The target is a DUF3515 family protein from an Actinomycetes bacterium.

Target sequence: MKFLKLSFLVLPLLLSGCSATVHLQPAEEANSGTCAKLQVRLPDTLDGLGLRTTDAQSTAAWGEPAAVLYRCGLPEVKLSTLKCVTSEGVDWLVDDSAAPSYRFITFGRNPASEVIIDSNKAVGVNVLDQLASTFKLQPATANCG

Starting binder sequence: NPYEGMTKKEIVEASDKVIEIFGKILEEKKKSLSEEEAKEVEKRFNQNVAQLKNALELDFSDEDLSMILHYYVKEFARLLFQ

Backbone model:
């Protein structure tokens, strides 16, 4: 009986939505079990913005138009000259070179994750605070400062 | 989640059936692909199978393992039916 449900589940996945898909590229280690664990624990909403369908493994997007982009599976970073901020116990490197779009990369977590936030559409501190419980599922191997 | 409430043993058994079923679908899909495309799809499929098997060995709760199995089933479907 349980195995009969497997065939039905494949079929509905083929029929689900398409026109709102956000096109993203997977990171190198996107297929890892650690990224799978993080993915299944991502919140359905961030800063009041709804989760959207993406077309790459271990990626996510929130908002229409997309305001927050996420991908897991980048190389771990334990040393950087970028500014580091801490949000609810998670350390993030900050790349503000494309402001008002800000790129955040987890520091000292393997694999690393990337969050890109359009500050015109989402409040960065709210986004990072609301993601913190997910990233605490990864052990920290280093801390900023 | 279609695997909700399963024990780790049941999840591992389901994963074996998932891998077998999607493996047959992969072989059928390869017939419609160029040699280069078939090689890439098979590579990605095999990598995800290996990662699923590794994840099931990790110290995750049965609830998390059930969601992780569903995650990989969705990735298999996306890879083979996109």

Every structure and binding effect described here is a computed prediction, not a measurement.

## Step 1: Position 78

The binder's Arg78 hydrogen-bonds to the backbone of target Asp55 and rests against Asp55 and Ala56. Does arginine 78 to glutamine raise, lower or preserve binding?

Result: It lowers predicted binding sharply. Gln78 only grazes target Asp55, probably lacking arginine's reach in this pose.

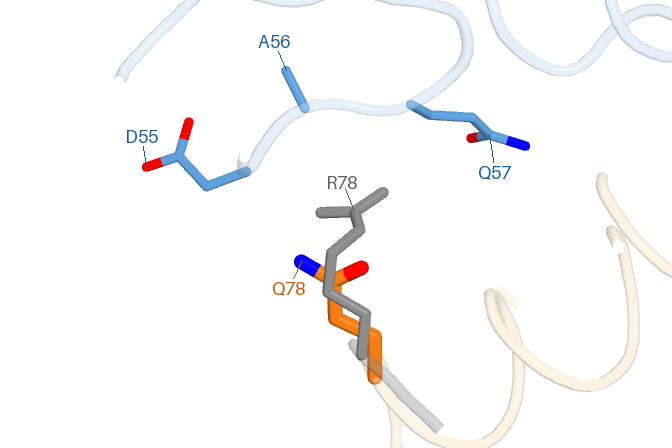
Arginine 78 to glutamine near target Asp55, Ala56 and Gln57, with the old side chain gray, the new orange and target residues blue. Throughout, dashed lines are the polar contacts of just the one model drawn; a bond that most other predictions lack is treated as absent in the text.

## Step 2: Position 56

The binder's Leu56, in helix 2, has no steady target contact. Does leucine 56 to asparagine cost us anything?

Result: Yes, much predicted binding is lost. Asn56 makes no contact either, and binder Asp64 stops packing against target Lys37. Contacts explain little here; leucine may support the binder's own fold.

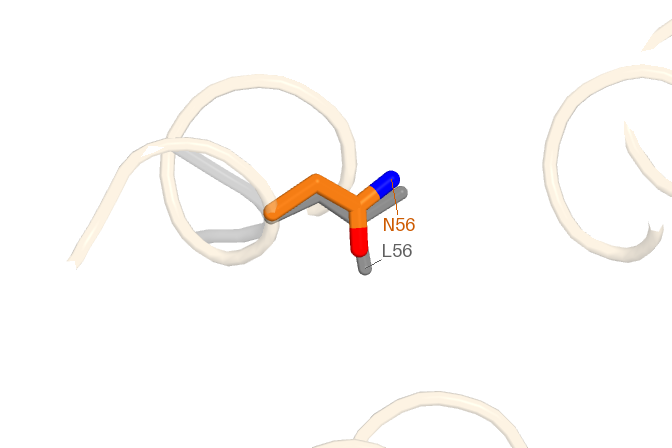
Leucine 56 to asparagine, with no target residue close enough to draw.

## Step 3: Positions 10, 22, 60 and 71

The binder's Tyr71 hydrogen-bonds to target Ala30, Gln57 and Ser58 and lies against Ala36 and Gln39. Binder Phe60 touches target Lys37; Glu10 and Phe22 make no contact. What happens with glutamate 10 to tyrosine, phenylalanine 22 to tyrosine, phenylalanine 60 to leucine and tyrosine 71 to serine?

Result: Predicted binding gets far weaker. The pose changes, Leu60 still meets target Lys37, and Ser71 just brushes target Val40. Losing the tyrosine ring is a plausible cause, though not isolated.

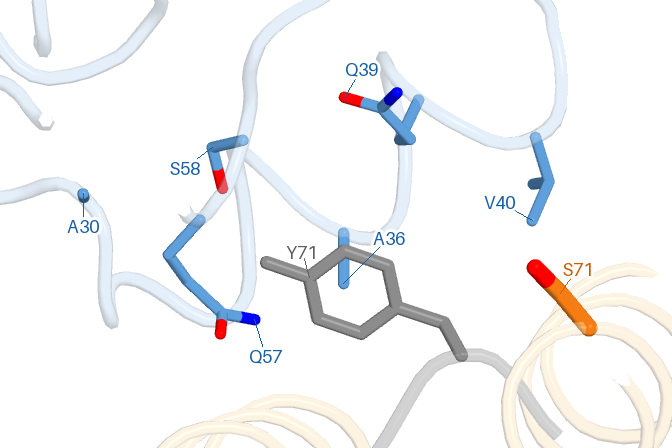
Tyrosine 71 to serine among target Ala30, Ala36, Gln39, Val40, Gln57 and Ser58.

## Step 4: Positions 6, 17, 74 and 78

Take methionine 6 to lysine, lysine 17 to arginine, lysine 74 to arginine and arginine 78 to glutamate. Only Arg78 touches the target, at Asp55 and Ala56. Does binding rise, fall or hold?

Result: Predicted binding falls steeply, and no reliable pose emerges. Glu78 might repel target Asp55.

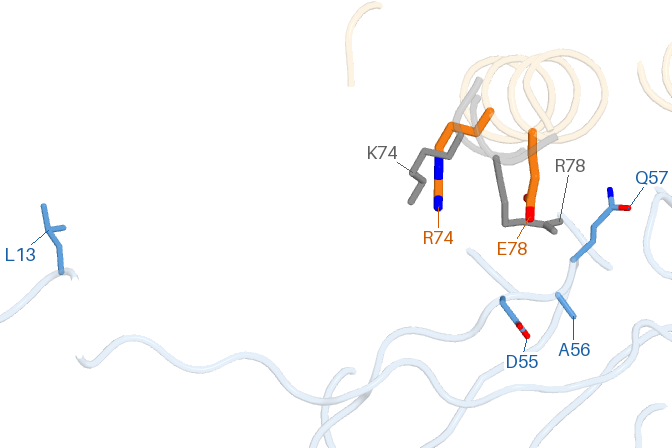
Arginine 78 to glutamate and lysine 74 to arginine, with target Leu13, Asp55, Ala56 and Gln57.

## Step 5: Positions 3, 47, 67 and 81

The binder's Met67 lies against target Val40 and Arg41, and its Gln47 grazes target Asn31; Tyr3 and Phe81 make no contact. Is there a cost to tyrosine 3 to phenylalanine, glutamine 47 to glutamate, methionine 67 to glutamate and phenylalanine 81 to leucine?

Result: Yes, predicted binding drops. Glu67 forms a salt bridge with target Arg41, but binder Asp64 loses target Lys37 and binder Ile68 loses target Ala36. Those losses may outweigh the gain.

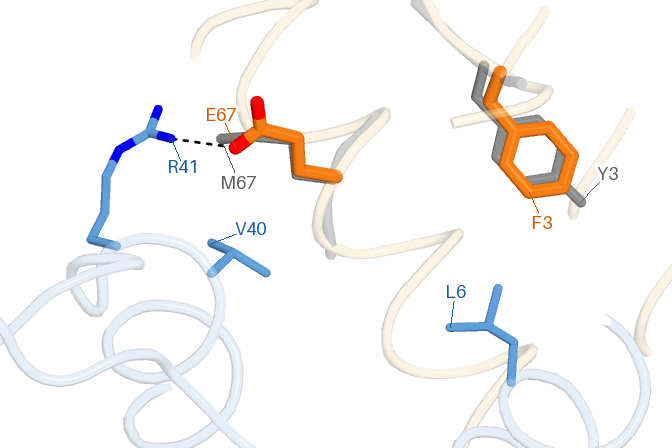
Methionine 67 to glutamate and tyrosine 3 to phenylalanine, with target Leu6, Val40 and Arg41.

## Step 6: Position 67

The binder's Met67, in helix 3, touches target Val40 and Arg41. What happens if we go with methionine 67 to glutamine?

Result: Predicted binding improves, making this the best design so far. Gln67 hydrogen-bonds to target Arg41, whose charged tip likely suits a neutral amide. The pose shifts: binder Arg44 and Gln47 reach target Asp55 and Gln57 respectively, while binder Tyr71 loses its bond to target Ala30.

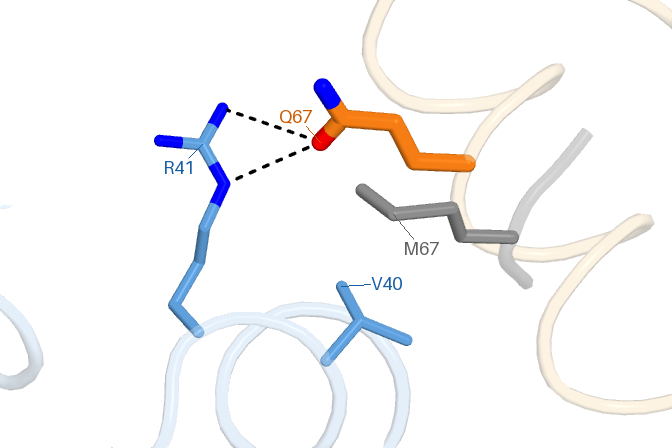
Methionine 67 to glutamine beside target Val40 and Arg41.

## Step 7: Position 64

The binder now carries Gln67, and its Asp64 forms salt bridges with target Lys37 and Arg41. Does aspartate 64 to threonine raise, lower or preserve binding?

Result: It lowers predicted binding greatly, leaving the pose uncertain. Neutral threonine cannot form salt bridges, which suggests they anchor helix 3.

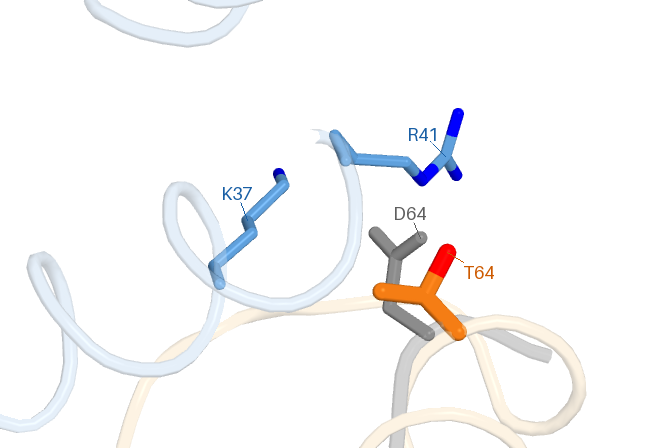
Aspartate 64 to threonine, superimposed beside target Lys37 and Arg41.

## Step 8: Position 81

The binder's Phe81, near the chain's end, makes no lasting target contact. Does phenylalanine 81 to leucine cost us anything?

Result: No cost; predicted binding holds, and Phe81 stays. Leu81 also sits clear of the target, which probably explains the tolerance.

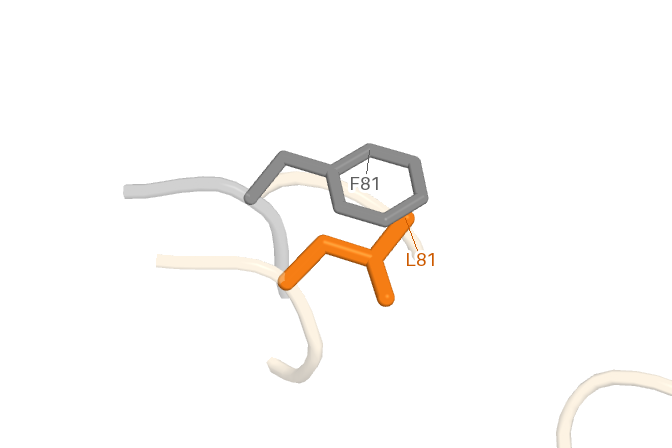
Phenylalanine 81 to leucine, with no target residue within drawing range.

## Step 9: Position 71

The binder's Tyr71 now rests on target Gln39 and Val40. What happens with tyrosine 71 to valine?

Result: Predicted binding gets much weaker. Val71 keeps target Val40 but misses Gln39. As with serine earlier, a small side chain seems unable to cover this surface.

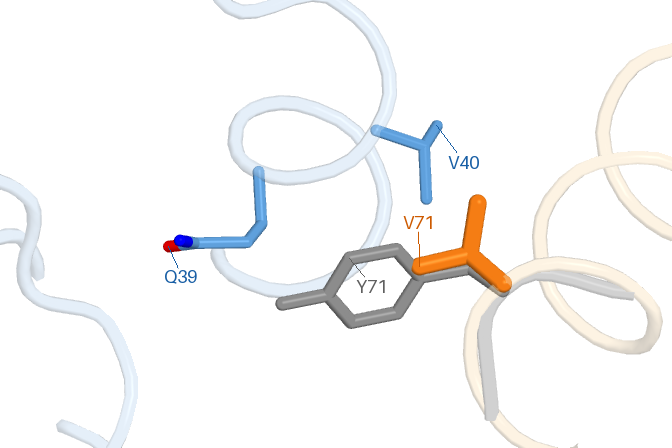
Tyrosine 71 to valine beside target Gln39 and Val40.

## Step 10: Positions 48, 50, 60 and 64

The binder's Asn48 and Ala50 graze target Gln57 and Asn31 respectively. Binder Phe60 covers target Gly33 and Lys37, and Asp64 pairs with target Lys37 and Arg41. Do asparagine 48 to serine, alanine 50 to isoleucine, phenylalanine 60 to leucine and aspartate 64 to arginine raise, lower or preserve binding?

Result: They lower predicted binding sharply, with no dependable pose. Arg64 would face two positive charges, a likely contributor.

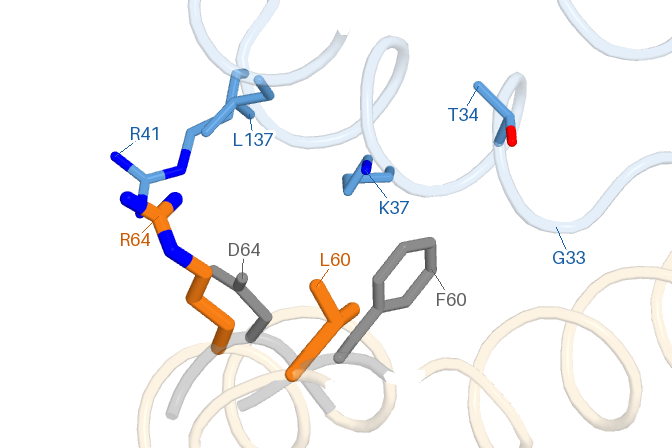
Aspartate 64 to arginine and phenylalanine 60 to leucine, with target Gly33, Thr34, Lys37, Arg41 and Leu137.

## Step 11: Positions 43, 48, 72 and 78

The binder's Lys43 makes no contact, while Asn48, Tyr72 and Arg78 meet target Gln57 (lightly), Ala36 and Thr53 respectively. Do we pay for lysine 43 to arginine, asparagine 48 to histidine, tyrosine 72 to glutamine and arginine 78 to glutamine?

Result: No, predicted binding gains, and all four edits are carried forward. His48 and binder Gln51 settle against target Gln57, and Gln78 hydrogen-bonds to the backbone of target Thr54. Gln72 only skims target Ala36, and binder Gln67 loses its hydrogen bond. No single edit can be credited, but Gln78, costly in step 1, may suit the shifted pose.

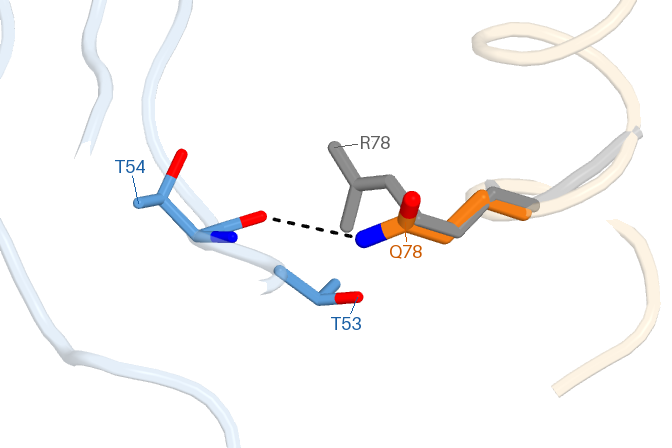
Arginine 78 to glutamine near target Thr53 and Thr54, with the two binders superimposed.

## Step 12: Position 55

The binder's Ala55, in helix 2, sits against target Gly33. What happens with alanine 55 to serine?

Result: Predicted binding gets weaker. Ser55 only brushes target Gly33 and Ala36. This close fit probably favors a methyl group over a hydroxyl needing a partner.

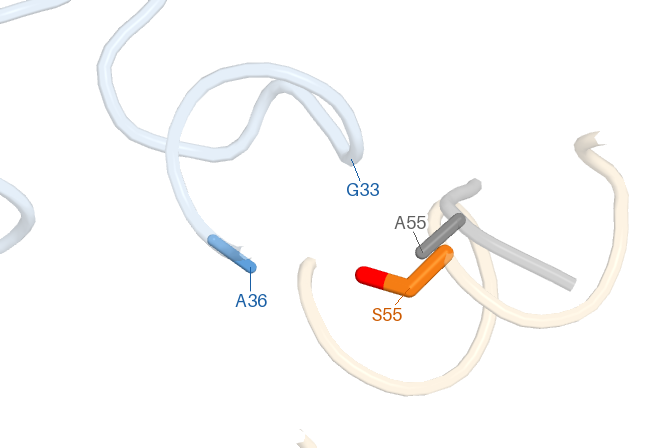
Alanine 55 to serine beside target Gly33 and Ala36.

## Step 13: Positions 44, 48, 58 and 64

The binder's Arg44 bonds to target Asp55's backbone, His48 touches target Gln57, Leu58 touches target Gly33, and Asp64 holds its salt bridges. Does binding rise, fall or hold with arginine 44 to leucine, histidine 48 to phenylalanine, leucine 58 to isoleucine and aspartate 64 to lysine?

Result: Predicted binding falls a long way, and the pose is unresolved. Charge reversal at 64 is again a suspect, and Leu44's side chain cannot hydrogen-bond.

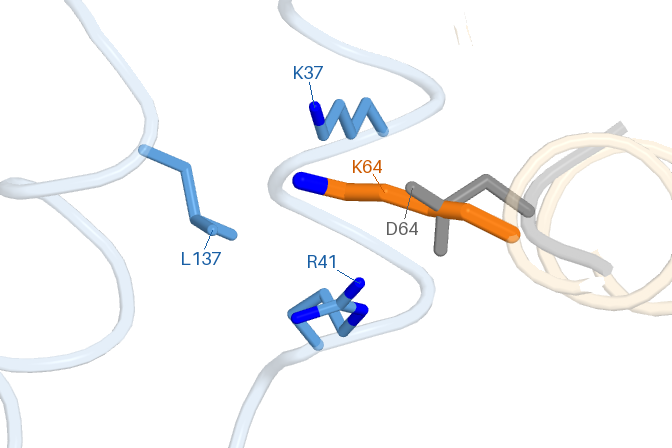
Aspartate 64 to lysine, superimposed near target Lys37, Arg41 and Leu137.

## Step 14: Positions 39, 55, 72 and 78

The binder's Lys39 makes no contact, while Ala55, Gln72 and Gln78 meet target Gly33, Ala36 (lightly) and Thr54 respectively. Is there a cost to lysine 39 to glutamate, alanine 55 to serine, glutamine 72 to phenylalanine and glutamine 78 to lysine?

Result: Yes, a large predicted loss, without a trustworthy pose. Ser55 was unfavorable alone; the other edits' shares are unknown.

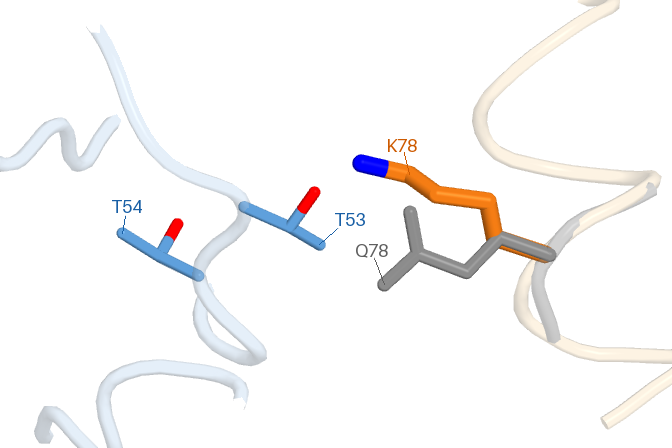
Glutamine 78 to lysine, superimposed near target Thr53 and Thr54.

## Step 15: Position 72

The binder's Gln72 makes only glancing contact with target Ala36. What happens with glutamine 72 to leucine?

Result: Nothing really; predicted binding is roughly unchanged, and Gln72 stays. Leu72 has no steady contact, suggesting this position contributes little in this pose.

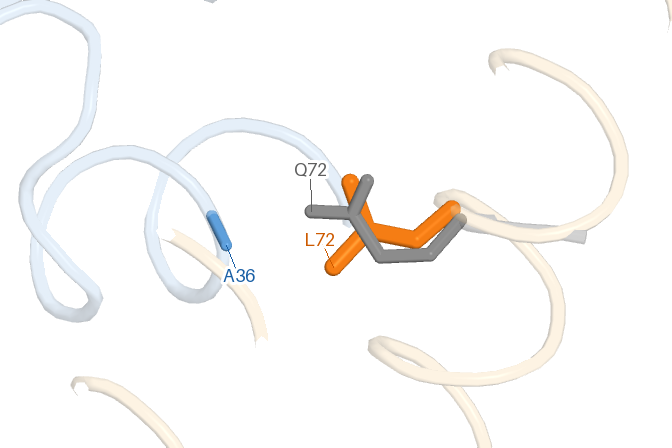
Glutamine 72 to leucine near target Ala36.

## Step 16: Position 60

The binder's Phe60, in a loop, covers target Gly33 and Lys37. Does phenylalanine 60 to lysine raise, lower or preserve binding?

Result: It lowers predicted binding greatly, and no convincing pose remains. Lysine probably sacrifices the ring's packing while bringing like charge near target Lys37.

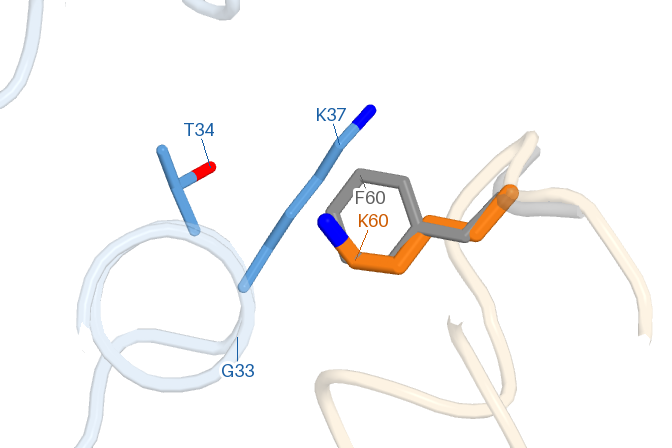
Phenylalanine 60 to lysine, superimposed near target Gly33, Thr34 and Lys37.

## Step 17: Positions 48, 60, 64 and 67

The binder's His48 touches target Gln57, Phe60 target Gly33 and Lys37, Asp64 target Lys37 and Arg41, and Gln67 target Val40. Do histidine 48 to aspartate, phenylalanine 60 to asparagine, aspartate 64 to glutamate and glutamine 67 to proline cost us anything?

Result: Yes, predicted binding drops heavily, with no secure pose. Proline may disrupt helix 3 and Asn60 lacks the ring, so Glu64 cannot be judged separately.

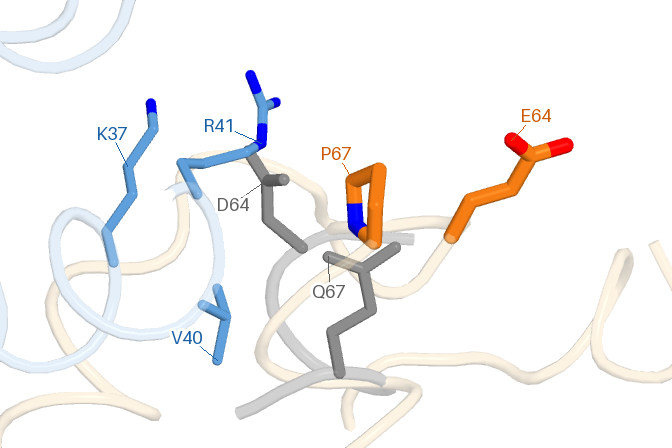
Glutamine 67 to proline and aspartate 64 to glutamate, superimposed near target Lys37, Val40 and Arg41.

## What the target wants

The best design overall comes from step 11 and is predicted to bind far better than the start. It carries Arg43, His48, Gln67, Gln72 and Gln78.

Final binder sequence: NPYEGMTKKEIVEASDKVIEIFGKILEEKKKSLSEEEAKEVERRFNQHVAQLKNALELDFSDEDLSQILHYQVKEFAQLLFQ

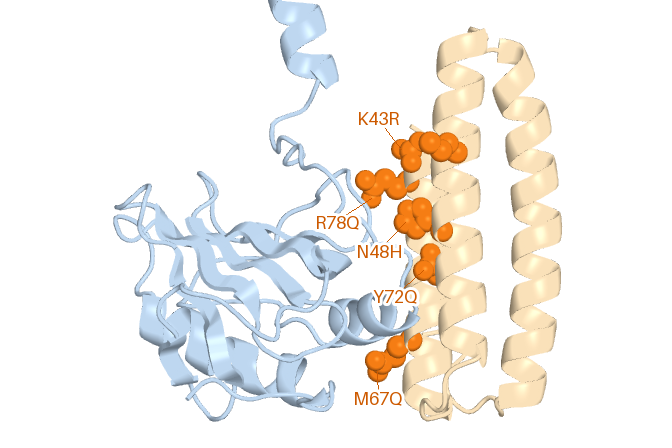
The final complex, with the target pale blue, the binder pale orange and side chains that differ from the start as orange spheres.

Against the target's helix, the predictions favor aspartate at binder position 64, pairing with target Lys37 and Arg41, and aromatic rings at 60 and 71. They favor small, nonpolar alanine at 55 against target Gly33, and glutamine over methionine at 67. Binder Leu58 and Ile68 add nonpolar packing, though neither was tested alone.

Against the target's loops, the favored design is polar. Binder Gln51 hydrogen-bonds to target Ala30, Ser32, Gln57 and Ser58, supported by binder Arg44, Gln47, His48, Asn54 and Gln78. The preferred side chain at 78 seems to depend on its context, while 72 and 81 tolerate leucine.

The predictions argue against removing or reversing the charge at 64, placing lysine at 60, shrinking 71, or putting polar residues in place of Ala55 or Leu56, even though Leu56 makes no steady contact with the target.